Side-chain changes in a minibinder against elongation factor P

The target is elongation factor P from Bacteria candidate phyla, with the sequence: MATTADIRKGFAFEYEGKIYLVIDFQHVKPGKGGAFVRTKLRNLENGNIVDMTFDSGKSLNEIRLERIPFQFLYKDGEEYVFMNNETYEQISVGVDILQEKKFYLKENMDVTLLFAGERVIDIDLPIFVELEIVETEPGLRGNTVSGGSKPAVCDTGLKVTVPLFLNVGDKIRIDTRTGEYVERVQ

The binder starts as: SREELIEELKEAIESFVTFLKRGIKQFKKNPEKLNNEKILEAFLDAVEAEIKRIERLIKKIEEQ

A model of the two together, with the target as the first chain:
Amino acid sequence: MATTADIRKGFAFEYEGKIYLVIDFQHVKPGKGGAFVRTKLRNLENGNIVDMTFDSGKSLNEIRLERIPFQFLYKDGEEYVFMNNETYEQISVGVDILQEKKFYLKENMDVTLLFAGERVIDIDLPIFVELEIVETEPGLRGNTVSGGSKPAVCDTGLKVTVPLFLNVGDKIRIDTRTGEYVERVQ
Amino acid sequence: SREELIEELKEAIESFVTFLKRGIKQFKKNPEKLNNEKILEAFLDAVEAEIKRIERLIKKIEEQ
Repeated sequence: MATTADIRKGFAFEYEGKIYLVIDFQHVKPGKGGAFVRTKLRNLENGNIVDMTFDSGKSLNEIRLERIPFQFLYKDGEEYVFMNNETYEQISVGVDILQEKKFYLKENMDVTLLFAGERVIDIDLPIFVELEIVETEPGLRGNTVSGGSKPAVCDTGLKVTVPLFLNVGDKIRIDTRTGEYVERVQ
Repeated sequence: SREELIEELKEAIESFVTFLKRGIKQFKKNPEKLNNEKILEAFLDAVEAEIKRIERLIKKIEEQ
């Protein structure tokens, strides 16, 4: 039986019919009155961030989180189809769960899916992915070392700022944590 | 456009080839998976899904 004493970053629990993930928390002991815990929570149904306060000692219905290796197969409409690397079972994850992370997905890429019970609530991407530039202004000759940058669009739709020497067709390494260009890939 | 559909088909075929190569490698490395009917059925279902995706693209191209 979990209580507010078990709250930590990454703790998940059910409250009033919804599943929440603790993003941040603070235990408070006022000089007068009872102790309580302030929490910053993510609603795993809709992704919204909410703040809640619980009396210290309140029972919480803990939900198990699991990380499971999958690979991305393909996009089918607004659904992204993934396959379990051990069992080959397929699941679909909607764009509402993936949000901006969809822009880093290349077919056959290995990922880790985060489950709350049987529901997918998030995706862990590789730190780096290699994407191809499909739109950008032509590179400037003779001025590639002066600095400067330009917008580009990758084959996945990711919009990124890149050095001026890059052109359409170039493959680039992207840091999935920041969305930023790292280097050209040969 | 027709050209965009042809490029999409090429990418789907390349992706399917990569998928098959990974699957074959995994079964060769862990042949005991062939004795698990649930795992084998799931793999075959994934193969069928990739085939259907390719068939849909071919049909779209033929309708251009």

All structures and binding effects described here come from computation, and none has been measured in an experiment.

The first variant carries E11R, a charge reversal in the binder's first helix, where the glutamate only grazes target E107. The prediction is essentially unchanged. The arginine finds no lasting partner on the target, so a positive charge here seems to have little to offer despite the acidic residue nearby. The starting sequence remains the working design.

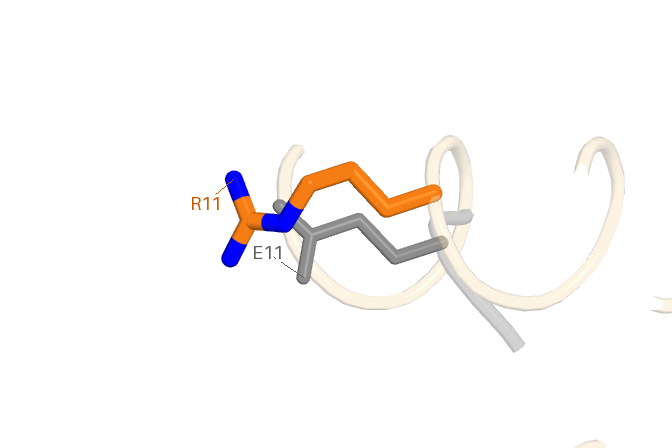
E11R, with no target residue near enough to draw; in the close-ups the old side chain is gray, the new one orange and target residues blue. The close-ups each come from a single predicted structure, whose polar contacts are dashed; only those that persist from model to model count as bonds in the text.

In the third helix, R53F replaces an arginine that lies against target Y74 and forms a salt bridge with target E107. The result is a large predicted loss, and the binder can no longer be placed with confidence. A phenyl ring could in principle stack on the tyrosine, but it cannot pair with a carboxylate, and that is probably what is missed. R53 stays.

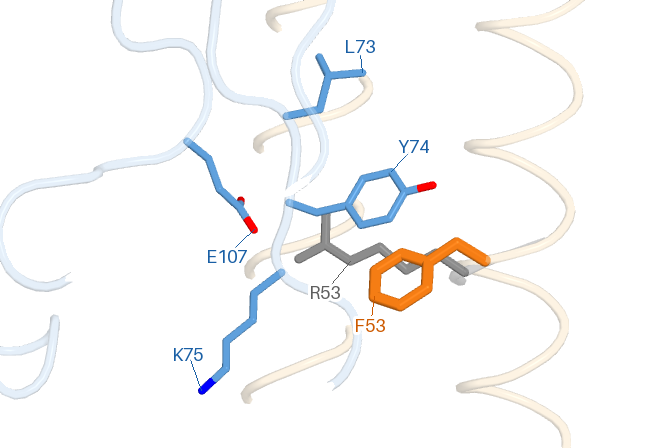
R53F with target L73, Y74, K75 and E107.

F19A cuts back a first-helix phenylalanine that rests on target L73 and M83. This too brings a large predicted loss, with no reliable model of the complex. A methyl group would leave most of the ring's space empty, likely uncovering the hydrophobic patch and perhaps loosening the binder's own helix packing. The phenylalanine is kept.

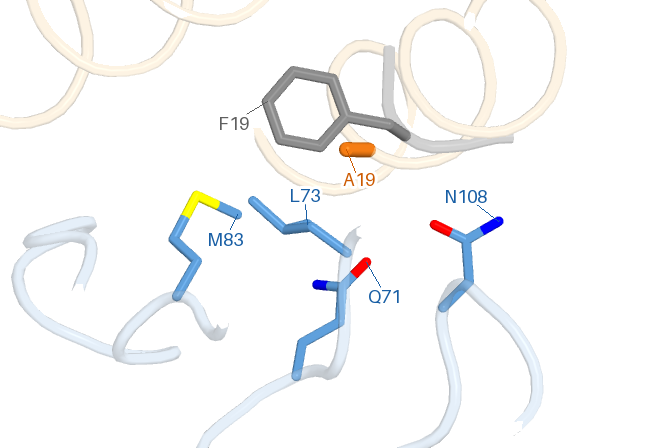
F19A beside target Q71, L73, M83 and N108.

Binder R22 hydrogen-bonds to the backbone of target N108 and forms a salt bridge with D110. Exchanging it for lysine, R22K, gives a predicted loss. Yet the lysine makes both interactions, and elsewhere binder K33 adds packing and a backbone hydrogen bond at target E86, while binder I39 reaches T87. The contacts do not account for the loss, and the substitution is dropped.

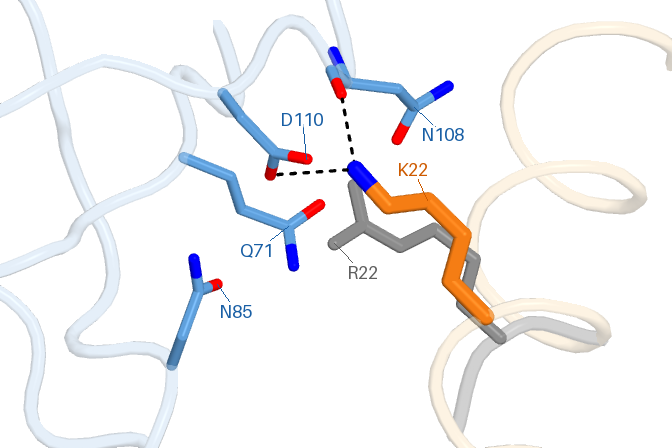
R22K with target Q71, N85, N108 and D110.

On the second helix, K33Q neutralizes the lysine that pairs with E86 in a target loop. A large predicted loss follows, and the binder's position becomes uncertain. Glutamine is polar and fairly long, but it cannot form a salt bridge, which suggests that the charge helps hold this end of the interface. K33 is retained.

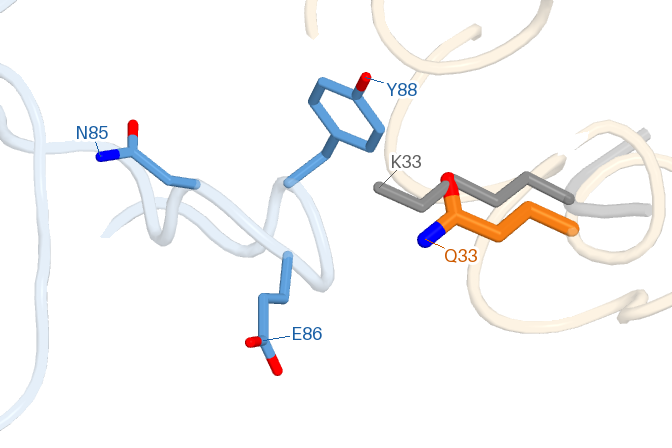
K33Q near target N85, E86 and Y88.

A46V enlarges a third-helix alanine that only just reaches target M83 and Q90. Here there is a predicted gain. The valine sits against L73, M83 and Q90, although binder F19 gives up its own contact with L73. The two extra methyl groups probably fill a space over the target's strands that alanine left open. This variant becomes the working design.

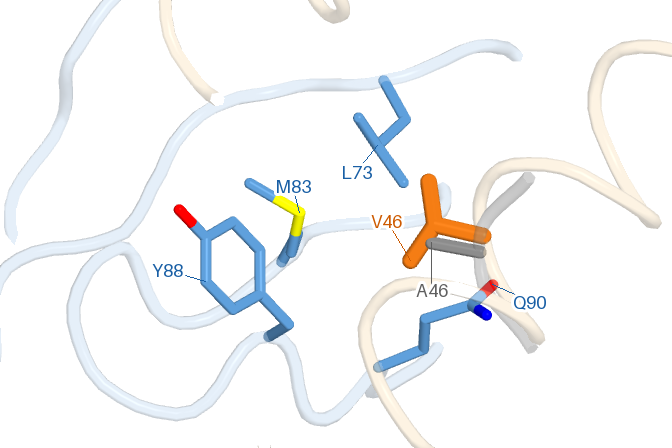
A46V among target L73, M83, Y88 and Q90.

R53L puts an aliphatic side chain in place of the arginine that spans target Y74 and E107. It produces a large predicted loss, and no dependable binding arrangement emerges. With leucine faring like phenylalanine, hydrophobic surface alone appears insufficient here. Arginine offers both a long side chain to lay on the ring and a charged tip for the glutamate, and it stays.

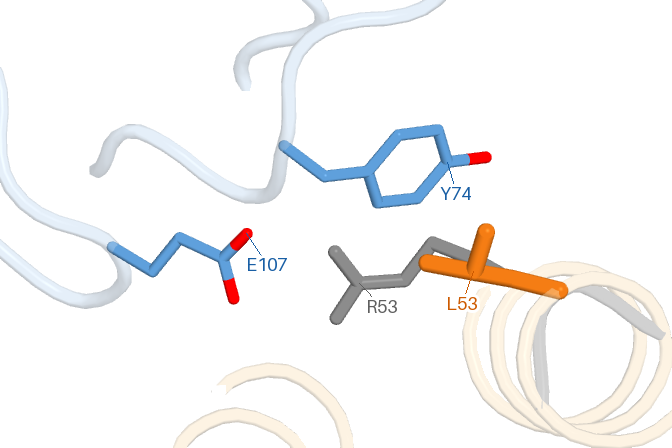
R53L, overlaid on the earlier design's pose, with target Y74 and E107.

Binder I39, in the third helix, leans on target Y88, and I39L swaps it for its isomer. The predicted loss is large, even though the leucine still meets Y88 and also touches T87. The contacts offer no clear explanation. Possibly moving the branch point one carbon outward spoils the fit against the tyrosine or within the binder. Isoleucine is kept.

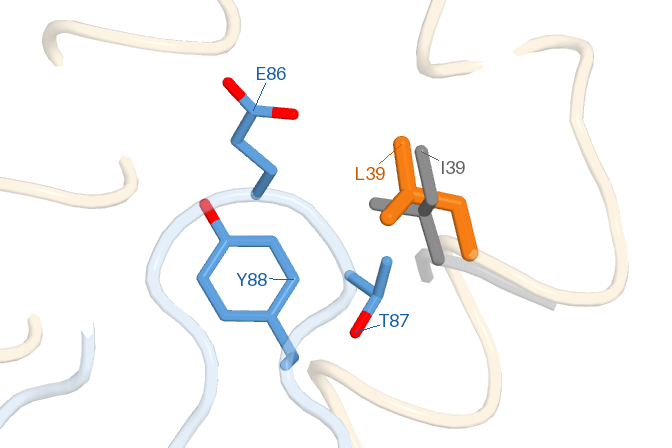
I39L beside target E86, T87 and Y88.

T18S removes the methyl group from a first-helix threonine that packs against target N108. This comes out as a predicted loss. The serine scarcely reaches N108, and binder V46 slips off L73. Since the hydroxyl is still present, the useful feature of threonine is probably its bulk. The working design keeps T18.

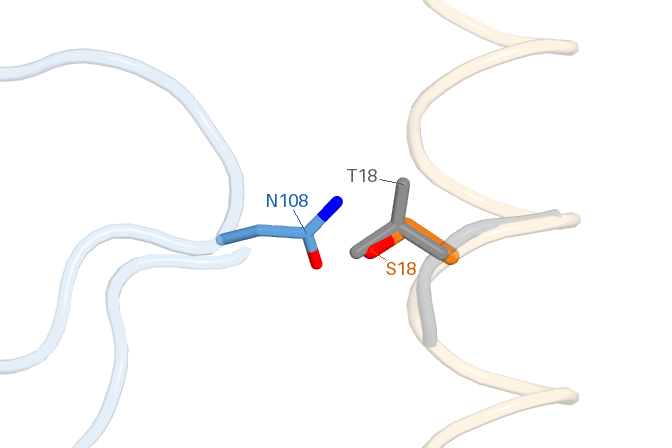
T18S next to target N108.

V46L lengthens the binder valine that sits on target L73, M83 and Q90. The outcome is a large predicted loss, with no trustworthy placement of the binder. Taken with the alanine, this suggests a space of limited depth, which valine fills and leucine overfills, holding the helix away from the target. V46 stays.

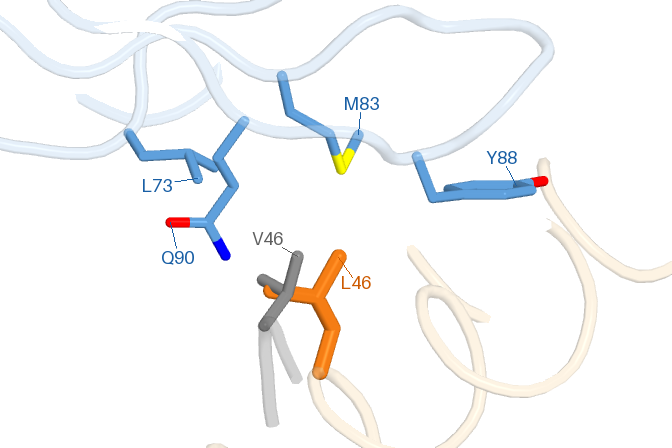
V46L among target L73, M83, Y88 and Q90.

One helical turn away, binder A42 lies against target Y88 and E89. Making it an asparagine, A42N, yields a predicted gain. The new side chain preserves that packing and adds a hydrogen bond to the backbone of T87. A short amide seems well suited to reaching the exposed main chain of this loop without crowding its neighbors. N42 joins V46 in the working design.

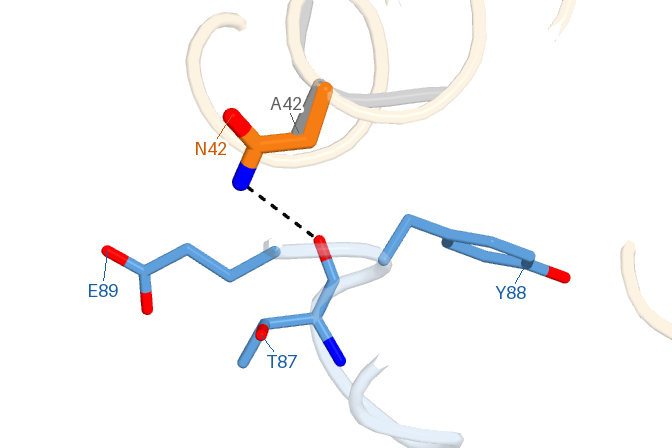
A42N with target T87, Y88 and E89.

T18I trades the hydroxyl of the binder threonine on target N108 for an ethyl group. The prediction hardly moves. Isoleucine packs on N108 as threonine does, which fits the serine result: a beta-branched side chain of sufficient size appears to matter more than a hydroxyl. With no advantage to the change, T18 remains.

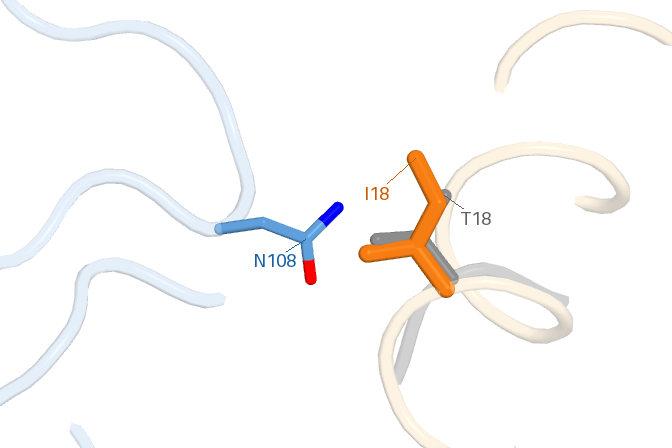
T18I next to target N108.

E11Y places an aromatic ring where the binder's glutamate brushes target E107. There is no appreciable predicted gain or loss. The tyrosine does engage the target, packing on E107 and hydrogen-bonding to its backbone, but contacts at the rim may be worth little when water competes for the same groups. Glutamate is left in place.

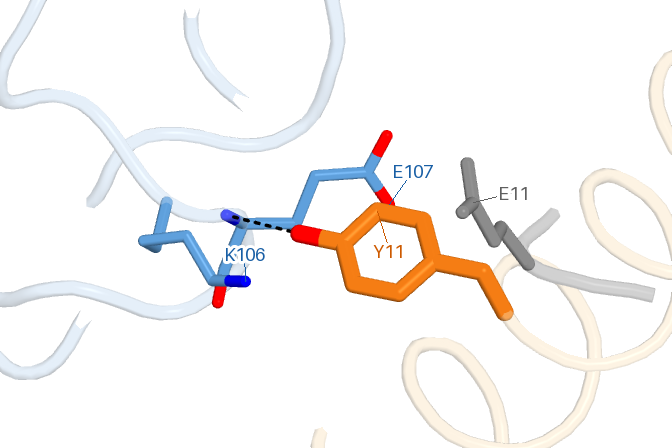
E11Y near target K106 and E107.

In the third helix, D45E adds a methylene to an aspartate that makes only glancing contact with target Q90. The variant is predicted to be level with the working design. Glutamate is just as loosely associated with Q90, so the extra reach apparently finds nothing useful, and D45 is kept.

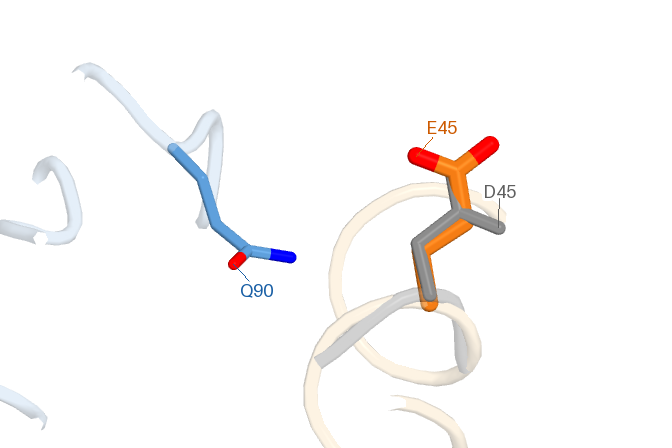
D45E beside target Q90.

R22T shortens the binder arginine that reaches the backbone of target N108 and the carboxylate of D110. The predicted effect is about neutral. Threonine makes no persistent target contact, and elsewhere binder S15 loses a hydrogen bond to N108 and V46 loses touch with L73. The arginine's interactions therefore look dispensable, at least with V46 and N42 present. Why lysine fared worse in the starting sequence while keeping them is unexplained. R22 stays.

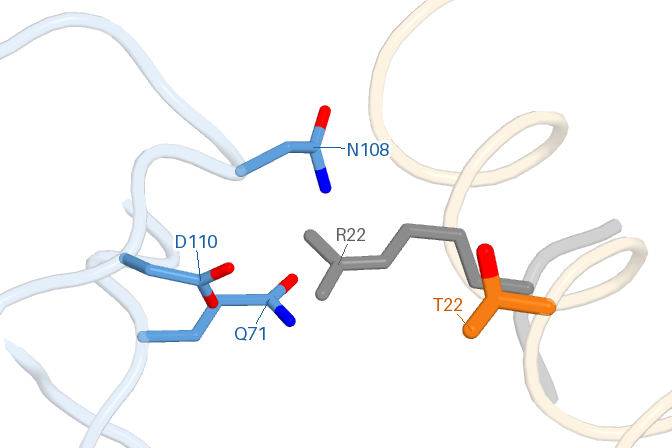
R22T with target Q71, N108 and D110.

Binder E50, in the third helix, rests on target Y74, and E50Y turns it into a tyrosine. This gives a predicted gain. The ring covers both L73 and Y74, while V46 cedes its contact with L73 and S15 loses a hydrogen bond to N108. An aromatic side chain is probably a better match than a carboxylate for this largely nonpolar surface. Y50 is carried forward in the working design.

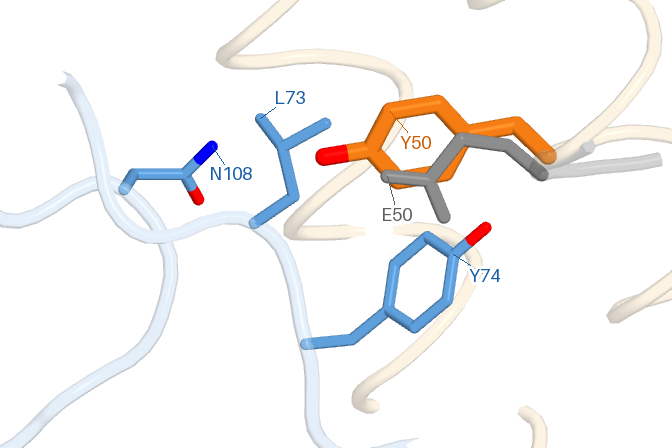
E50Y with target L73, Y74 and N108.

F43D introduces an acid in place of a third-helix phenylalanine that packs against target Y88. A large predicted loss results, and the complex cannot be modelled with confidence. Aspartate would remove much of the hydrophobic surface facing the tyrosine and put a charge where it is likely to be poorly solvated. The substitution is discarded.

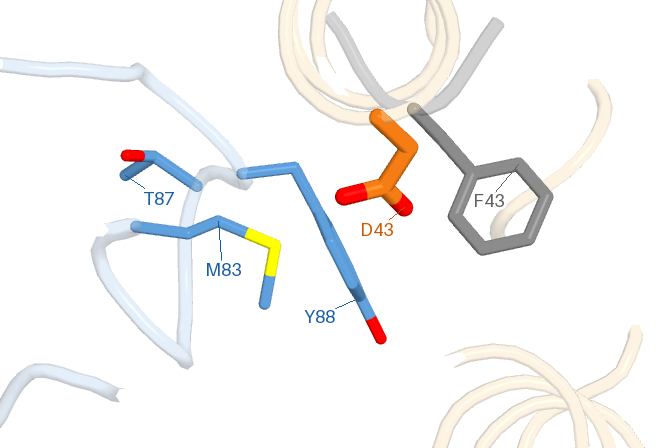
F43D, overlaid on the earlier design's pose, with target M83, T87 and Y88.

F43L replaces the same ring on target Y88 with a leucine. The prediction stays about where it was. Leucine still packs on Y88, and binder S15 regains its hydrogen bond to N108. Meanwhile, two contacts present in the working design disappear: F19 against Y88, and the hydrogen bond from K33 to the backbone of E86. Set beside the aspartate, this implies that the position needs hydrophobic bulk but not necessarily a ring. F43 is retained.

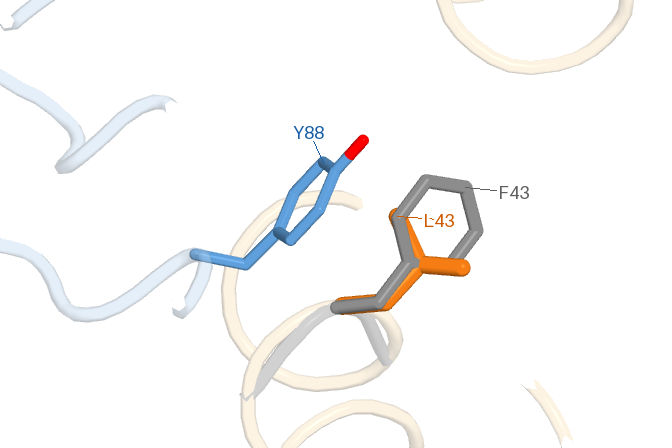
F43L against target Y88.

The best design overall combines A46V, A42N and E50Y, all on the third helix. It shows a large predicted gain over the start, and its interface is modelled with confidence.

Its sequence is: SREELIEELKEAIESFVTFLKRGIKQFKKNPEKLNNEKILENFLDVVEAYIKRIERLIKKIEEQ

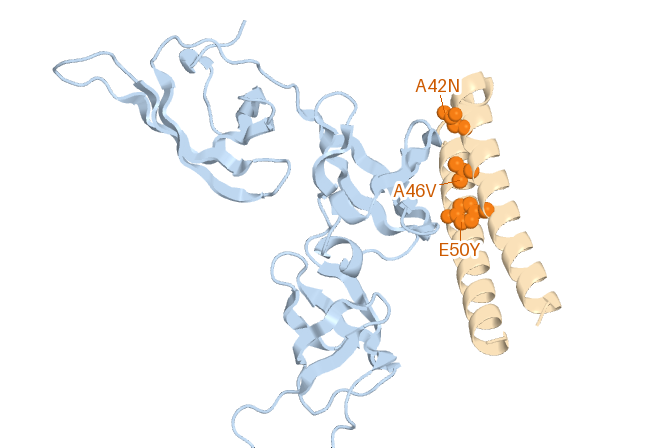
The final complex, with the target pale blue, the binder pale orange and the side chains that differ from the start shown as orange spheres.

For this target, the predictions favor a closely fitted hydrophobic center over the strands bearing L73, Y74, M83 and Y88. In the final model, binder F19 covers M83 and Y88, with F27, I39 and F43 also gathered around Y88. Position 19 does best with its large ring, position 43 accepts phenylalanine or leucine, and position 39 prefers isoleucine to leucine; F27 is untested. Position 46 calls for the modest bulk of valine against M83 and Q90, and position 50 for a tyrosine across L73 and Y74.

Around that center, the predictions favor positive charges facing the target's acidic loops, with K33 at E86 and R53 at E107, and an asparagine at position 42 to reach the backbone of T87. Target N108 is best met by threonine or isoleucine at position 18, while the unvaried S15 hydrogen-bonds to E107 and N108. Positions 11 and 45 are indifferent to the changes tried, and position 22 tolerates threonine in place of arginine, although lysine gives a predicted loss.

The changes the predictions disfavor are removing the charge at 33 or 53, shrinking 18 or 19, overfilling 46 and putting an acid at 43. Even an exchange of isomers can be costly near Y88, and an added contact is no guarantee of a predicted gain.